# Swapping residues on a nanobody against a MerR-type HTH protein

The target is an HTH merR-type domain-containing protein from Actinomycetes.

Target sequence: MTTETLERDLTVSEVAEGAEVSISAVRFYEKHGLVSASRTSGNQRRFDRAAPCRIRVARVAQRIGMTVGEIRELLALLPEGEAPQPEHWVALYDAILDEGQRRVRILQRAMSDIMTGGKLCEVPVNDAEPTPRRVVPAR

Starting nanobody, numbered sequentially like the target: QVQLQESGGGLVQPGGSLRLSCAASGFTSSIVMMRWYRQAPGEEREFVAFILVDDGKTNYADSVKGRFTISRDNGKNTLYLQMNSLKPEDTAVYFCVAVTRQAQRSWGQGTQVTVSS

All structures and changes in binding here come from prediction, not measurement.

## Trial 1: valine 32 to leucine, arginine 35 to lysine, aspartate 54 to glutamine, threonine 100 to leucine

In the binder's CDR1, Val32 rests on target Glu87, and Arg35 pairs with target Asp94 and Asp98. Asp54 in CDR2 hydrogen-bonds to target His88, while Thr100 in CDR3 grazes target Val90.

With these swaps, predicted binding gets better, making this the running best. Leu32 reaches further, to target Pro86 and Val90, and Lys35 keeps both salt bridges. Gln54 makes a backbone hydrogen bond to Glu87, binder Asp55 takes over His88, and Leu100 adds little. Extra packing may help, but no swap is isolated.

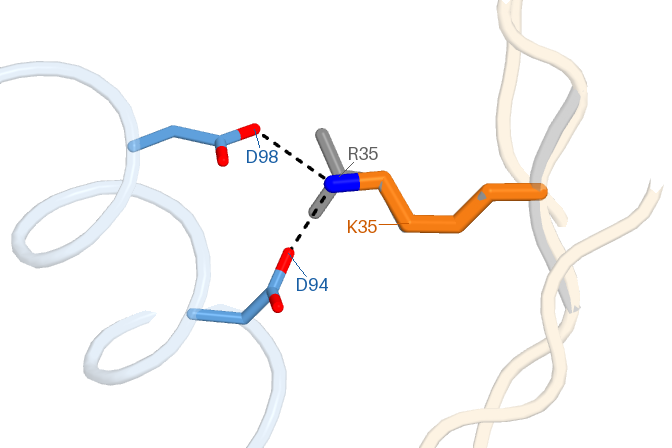
Arginine 35 to lysine beside target Asp94 and Asp98, with the old side chain gray, the new one orange and target residues blue. Only one of the repeated predictions is pictured each time, with dashes for its possible hydrogen bonds; some don't hold up in repeat predictions, and the text doesn't count them.

## Trial 2: leucine 52 to asparagine, arginine 105 to histidine

Binder Leu52 (CDR2) lies against target Glu87, and binder Arg105 (CDR3) forms salt bridges with target Asp94 and Asp98.

The predicted change in binding is a large decrease, with no reliable placement of the nanobody. Histidine is shorter and mostly neutral, so it probably pairs poorly with the aspartates. Losing leucine's hydrophobic surface could also matter.

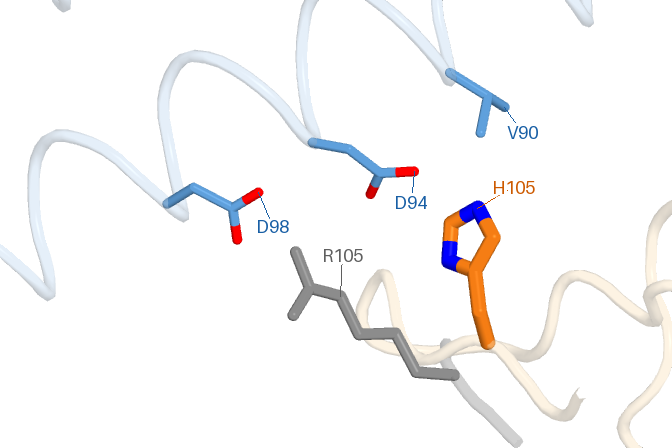
Arginine 105 to histidine, with target Val90, Asp94 and Asp98.

## Trial 3: methionine 33 to phenylalanine, threonine 58 to phenylalanine

Met33 (CDR1) sits on target Ala91 and Asp94. Thr58 (CDR2) has no consistent partner.

Against the running best, this variant is predicted to be about equivalent, and it isn't kept. Phe33 adds target Val90, and Phe58 brushes target Leu77. Binder residues 54 and 55 lose their backbone hydrogen bonds to target Glu87, perhaps offsetting the added packing.

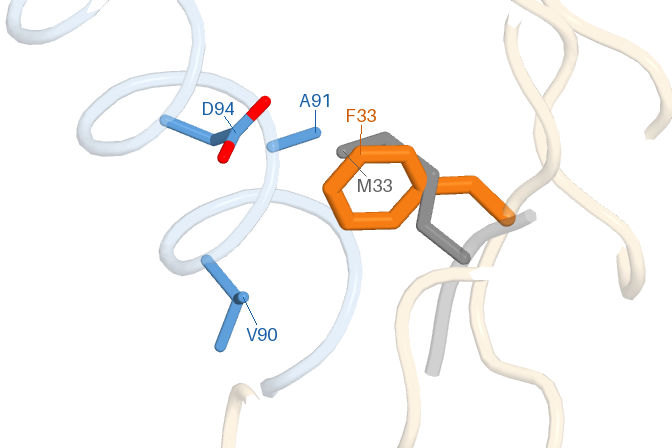
Methionine 33 to phenylalanine, with target Val90, Ala91 and Asp94.

## Trial 4: methionine 33 to glutamine, glutamine 54 to aspartate

Met33 covers target Ala91 and Asp94, while Gln54 packs and hydrogen-bonds with target Glu87.

Here, predicted binding gets much worse, and no dependable pose emerges. The starting design accommodated Asp54, so suspicion leans toward polar Gln33 over a small hydrophobic patch, though the swaps may act together.

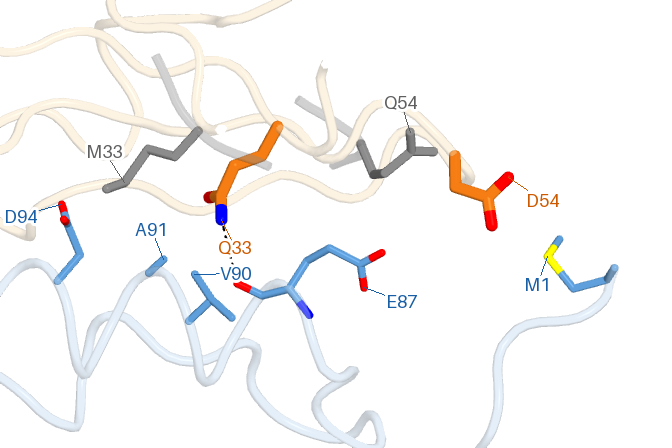
Methionine 33 to glutamine and glutamine 54 to aspartate, with target Glu87, Ala91 and Asp94.

## Trial 5: leucine 32 to valine, phenylalanine 50 to leucine, valine 53 to threonine, arginine 105 to isoleucine

Leu32 touches target Pro86, Glu87 and Val90. In CDR2, Phe50 meets target Leu77, and Val53 has a backbone hydrogen bond to Glu87. Binder Arg105 bridges target Asp94 and Asp98.

The computed effect on binding is a decrease. Leu50 still meets Leu77, but Val32 keeps only Glu87, Thr53 loses steady contact, and Ile105 hardly reaches Asp94. Lost packing and charge pairing plausibly outweigh a new salt bridge from binder Arg101 to Glu87.

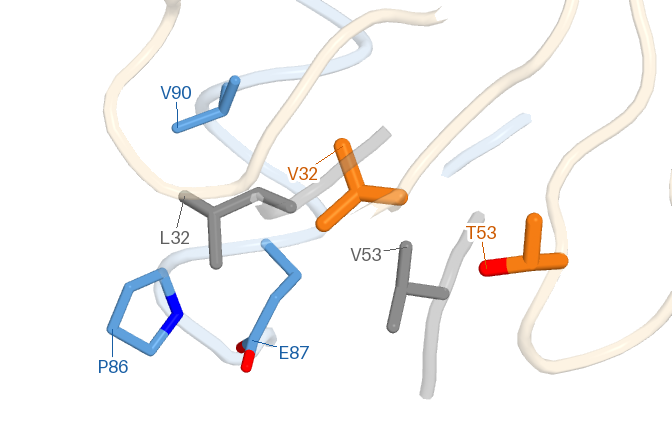
Leucine 32 to valine and valine 53 to threonine, with target Pro86, Glu87 and Val90.

## Trial 6: methionine 33 to phenylalanine, phenylalanine 50 to methionine

Met33 lies on target Ala91 and Asp94, and Phe50 on target Leu77.

Compared with the running best, predicted binding is stronger, so both swaps carry forward. Phe33 adds target Val90, Met50 moves onto Ala91, and binder Leu52 gains target His88. Phe33 brought no net gain in trial 3, so flexible Met50, or the combination, probably improves the fit around this helix.

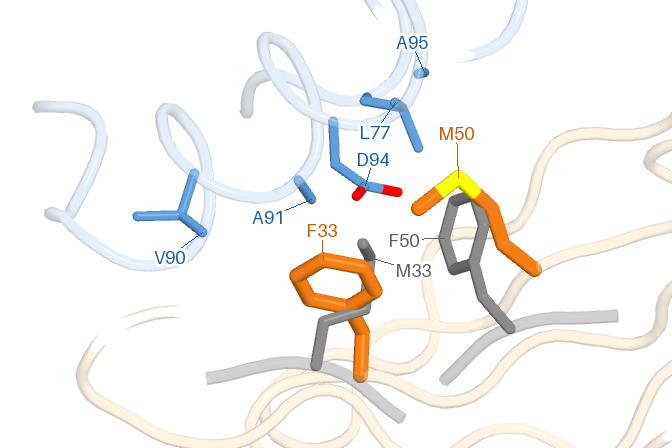
Methionine 33 to phenylalanine and phenylalanine 50 to methionine, with target Leu77, Val90, Ala91 and Asp94.

## Trial 7: phenylalanine 33 to glutamine, lysine 35 to asparagine, glutamine 54 to aspartate, threonine 58 to arginine

Phe33 covers target Val90, Ala91 and Asp94, and Lys35 pairs with target Asp94 and Asp98. Gln54 now only skims target Met1 and Glu87, as Thr58 does target Leu77.

With this set, modelled binding gets far worse, and the pose is uncertain. Gln33 and Asp54 recur from trial 4, while Asn35 removes a positive charge facing two aspartates. Either could explain the loss.

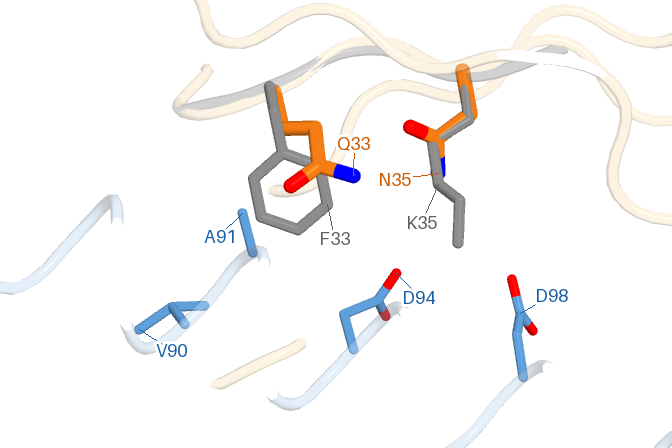
Phenylalanine 33 to glutamine and lysine 35 to asparagine, overlaid on the earlier pose with target Val90, Ala91, Asp94 and Asp98.

## Trial 8: leucine 52 to tryptophan, aspartate 55 to glutamate

Leu52 nestles against target His88 and Ala91, and Asp55 (CDR2) hydrogen-bonds to His88.

The prediction is a large drop in binding. Trp52 adds target Glu87, but Glu55 scarcely touches His88 and the nanobody shifts. Binder Lys35 loses target Asp98, and Met50 leaves Ala91. The larger side chains likely crowd the interface.

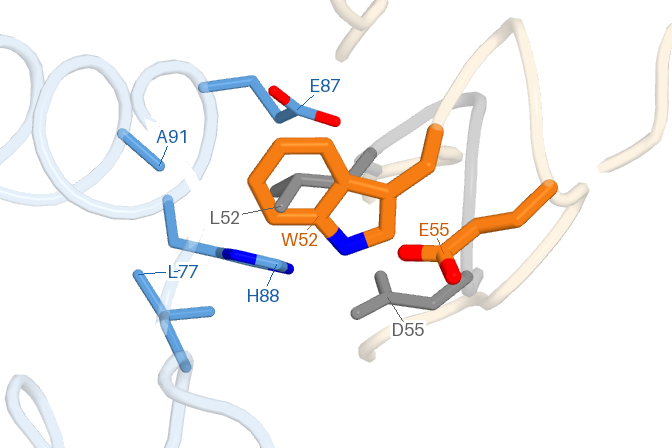
Leucine 52 to tryptophan and aspartate 55 to glutamate, with target Glu87, His88 and Ala91.

## Trial 9: phenylalanine 33 to leucine, glutamine 54 to lysine

Phe33 spans target Val90, Ala91 and Asp94, while Gln54 lightly touches target Met1 and Glu87.

Next to the running best, this pair is predicted to bind more weakly. Lys54 packs against Met1 and Glu87, but Leu33 keeps only Ala91, and binder Lys35 loses target Asp98. Leucine may cover too little of the patch.

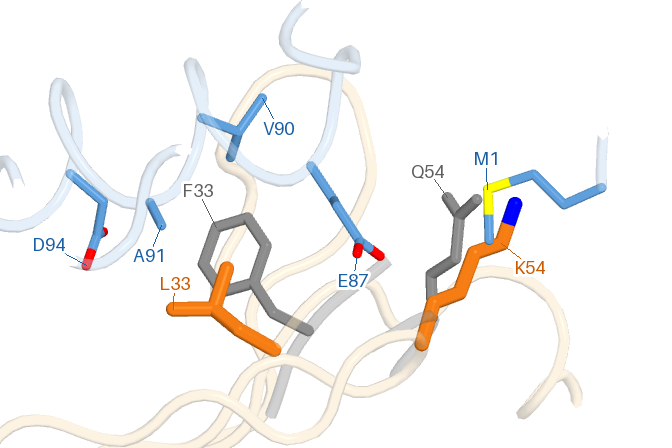
Phenylalanine 33 to leucine and glutamine 54 to lysine, with target Met1, Glu87, Val90, Ala91 and Asp94.

## Trial 10: phenylalanine 33 to aspartate, leucine 52 to phenylalanine

Both old residues touch target Ala91. Phe33 also meets target Val90 and Asp94, and Leu52 meets target His88.

This time, predicted binding gets worse. Asp33 only grazes Ala91, Phe52 adds target Glu87, and the pose shifts, again separating binder Lys35 from target Asp98. A carboxylate near Asp94 is probably unwelcome, and the movement echoes the earlier aromatic at 52.

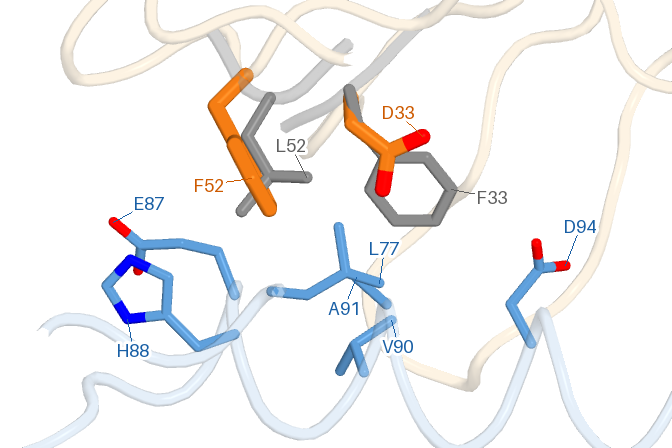
Phenylalanine 33 to aspartate and leucine 52 to phenylalanine, with target His88, Val90, Ala91 and Asp94.

## Trial 11: leucine 32 to tyrosine, arginine 105 to glutamate

In the running best, Leu32 contacts target Glu87, and binder Arg105 pairs with target Asp94.

The computed change is a steep decrease in binding, without a trustworthy pose. Glu105 would replace attraction to Asp94 with repulsion, though this trial cannot separate that from tyrosine's bulk.

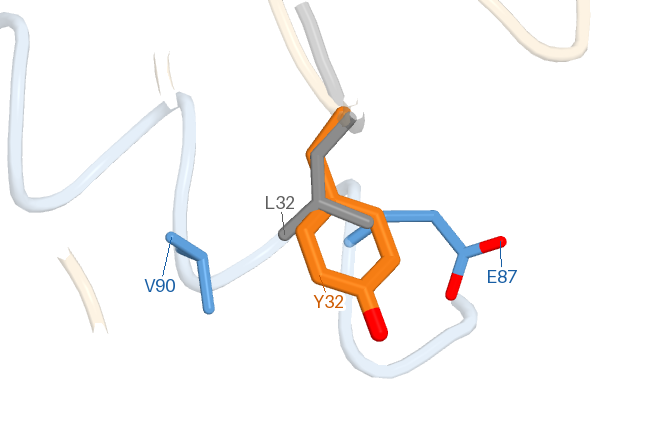
Leucine 32 to tyrosine, overlaid on the earlier pose with target Glu87 and Val90.

## Trial 12: leucine 32 to tyrosine, aspartate 55 to asparagine

Leu32 leans on target Glu87, and Asp55 hydrogen-bonds to target His88.

Predicted binding roughly equals that of the running best, which stays in place. Tyr32 adds target Pro86 and Val90. Asn55 keeps His88 and bonds to the backbone of target Leu77, but binder Glu44 loses its salt bridge to target Arg105. Tyrosine apparently fits, which points to Glu105 as the problem in trial 11.

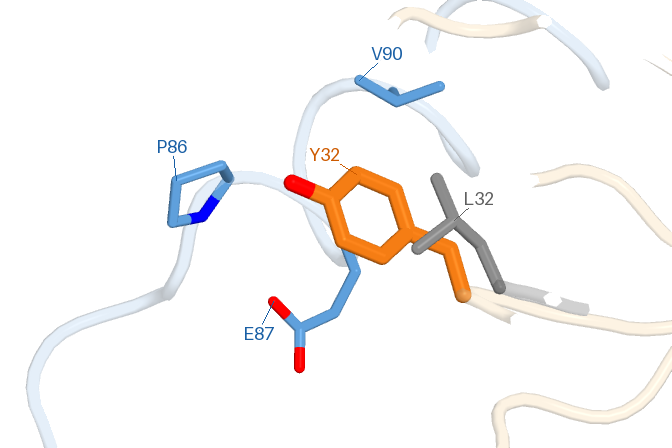
Leucine 32 to tyrosine, with target Pro86, Glu87 and Val90.

## Trial 13: lysine 57 to glycine, arginine 105 to valine

Lys57 (CDR2) hydrogen-bonds to the backbone of target Ala76 and lies along target Leu77. Binder Arg105 pairs with target Asp94.

With these two, predicted binding gets much worse, and the nanobody has no convincing position. Neither replacement can make the old polar contacts, so two separate anchors are probably lost together.

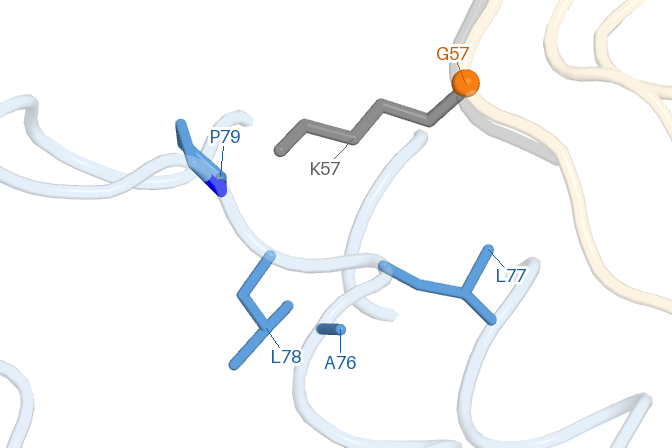
Lysine 57 to glycine, overlaid on the earlier pose with target Ala76, Leu77, Leu78 and Pro79.

## Trial 14: leucine 32 to lysine, phenylalanine 33 to isoleucine, glutamine 54 to histidine, arginine 105 to lysine

Leu32 touches target Glu87, which Gln54 skims along with target Met1. Phe33 covers target Val90, Ala91 and Asp94, and binder Arg105 pairs with Asp94.

The modelled result is a large decrease in binding. Yet Lys32 forms a salt bridge with Glu87, Lys105 pairs with Asp94 and target Asp98, and His54 meets target Gln85. Meanwhile, Ile33 loses Asp94, the pose shifts, and binder Tyr37 and Met50 lose packing. Added charge pairs seem unable to make up for a poorer fit.

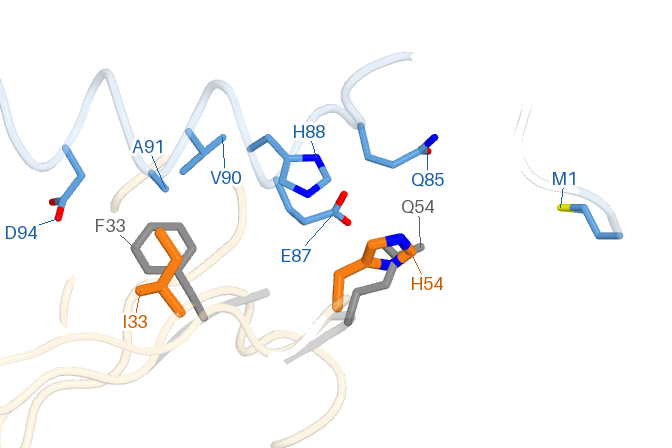
Phenylalanine 33 to isoleucine and glutamine 54 to histidine, with target Gln85, Glu87, Val90, Ala91 and Asp94.

## Trial 15: aspartate 55 to phenylalanine, arginine 105 to asparagine

Asp55 hydrogen-bonds to target His88, and binder Arg105 pairs with target Asp94.

Against the running best, predicted binding is far weaker, with no reliable pose. Phenylalanine's ring cannot replace the hydrogen bond, and asparagine cannot form the salt bridge, so both may contribute.

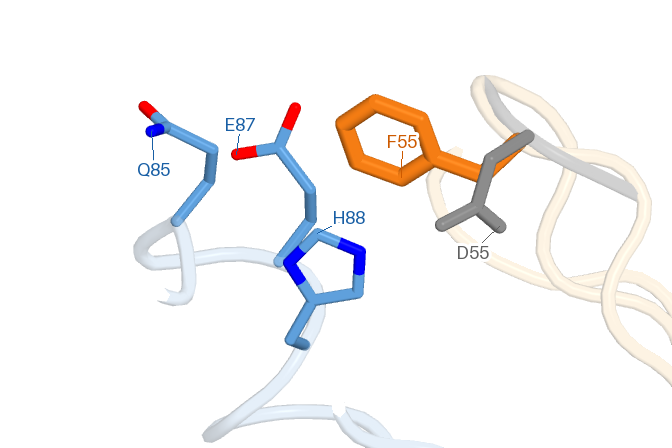
Aspartate 55 to phenylalanine, overlaid on the earlier pose with target Gln85, Glu87 and His88.

## Trial 16: lysine 57 to arginine, threonine 58 to phenylalanine

Lys57 bonds to the backbone of target Ala76 and rests on target Leu77, which Thr58 just brushes.

With this pair, predicted binding gets better, and both swaps are kept. Arg57 retains those contacts and extends over target Leu78 and Pro79, while binder Asn59 gains target Leu74. Phe58 still hardly touches Leu77, so arginine's broad, flat end is the likelier contributor, though it isn't tested alone.

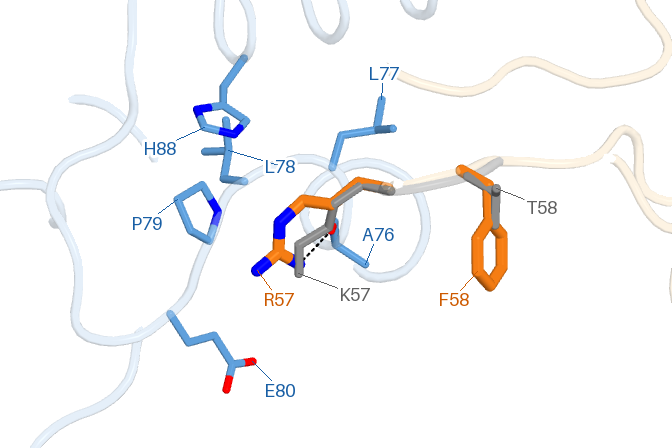
Lysine 57 to arginine and threonine 58 to phenylalanine, with target Ala76, Leu77, Leu78 and Pro79.

## The overall best design

The design from trial 16 combines the swaps of trials 1, 6 and 16. It is predicted to bind far better than the start, with a confidently modelled interface.

Final sequence: QVQLQESGGGLVQPGGSLRLSCAASGFTSSILFMKWYRQAPGEEREFVAMILVQDGRFNYADSVKGRFTISRDNGKNTLYLQMNSLKPEDTAVYFCVAVLRQAQRSWGQGTQVTVSS

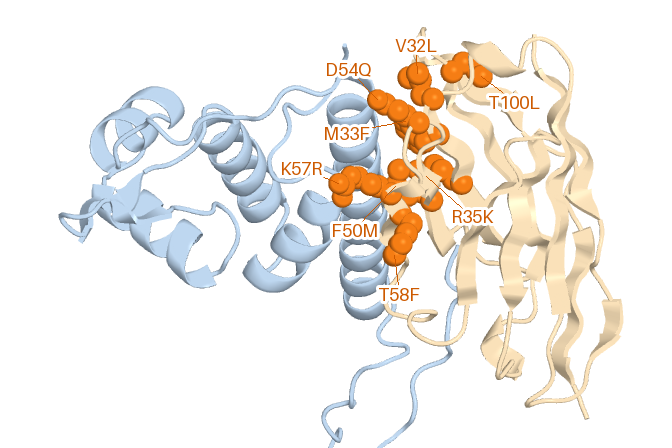
The final complex, with the target pale blue, the binder pale orange and the changed side chains as orange spheres.

## What this target wants

The predictions favor positive side chains at binder positions 35 and 105, facing target Asp94 and Asp98, with Tyr37 hydrogen-bonding to Asp98. Every variant replacing binder Arg105 fares worse, even with lysine, although each carries other swaps too.

Around target Val90 and Ala91, they favor hydrophobic packing from Phe33 together with Met50 and Leu52. Position 32 accepts leucine or tyrosine against target Glu87. Target His88 suits a short hydrogen-bonding residue at 55, aspartate or asparagine, and the stretch from target Ala76 to Pro79 suits a long donor such as Arg57.

They disfavor polar or smaller replacements for Phe33, aromatic bulk at 52, and a negative charge facing the target's aspartates. New contacts are not enough on their own, since every variant noted as shifting the pose gains some and is still predicted to bind more weakly.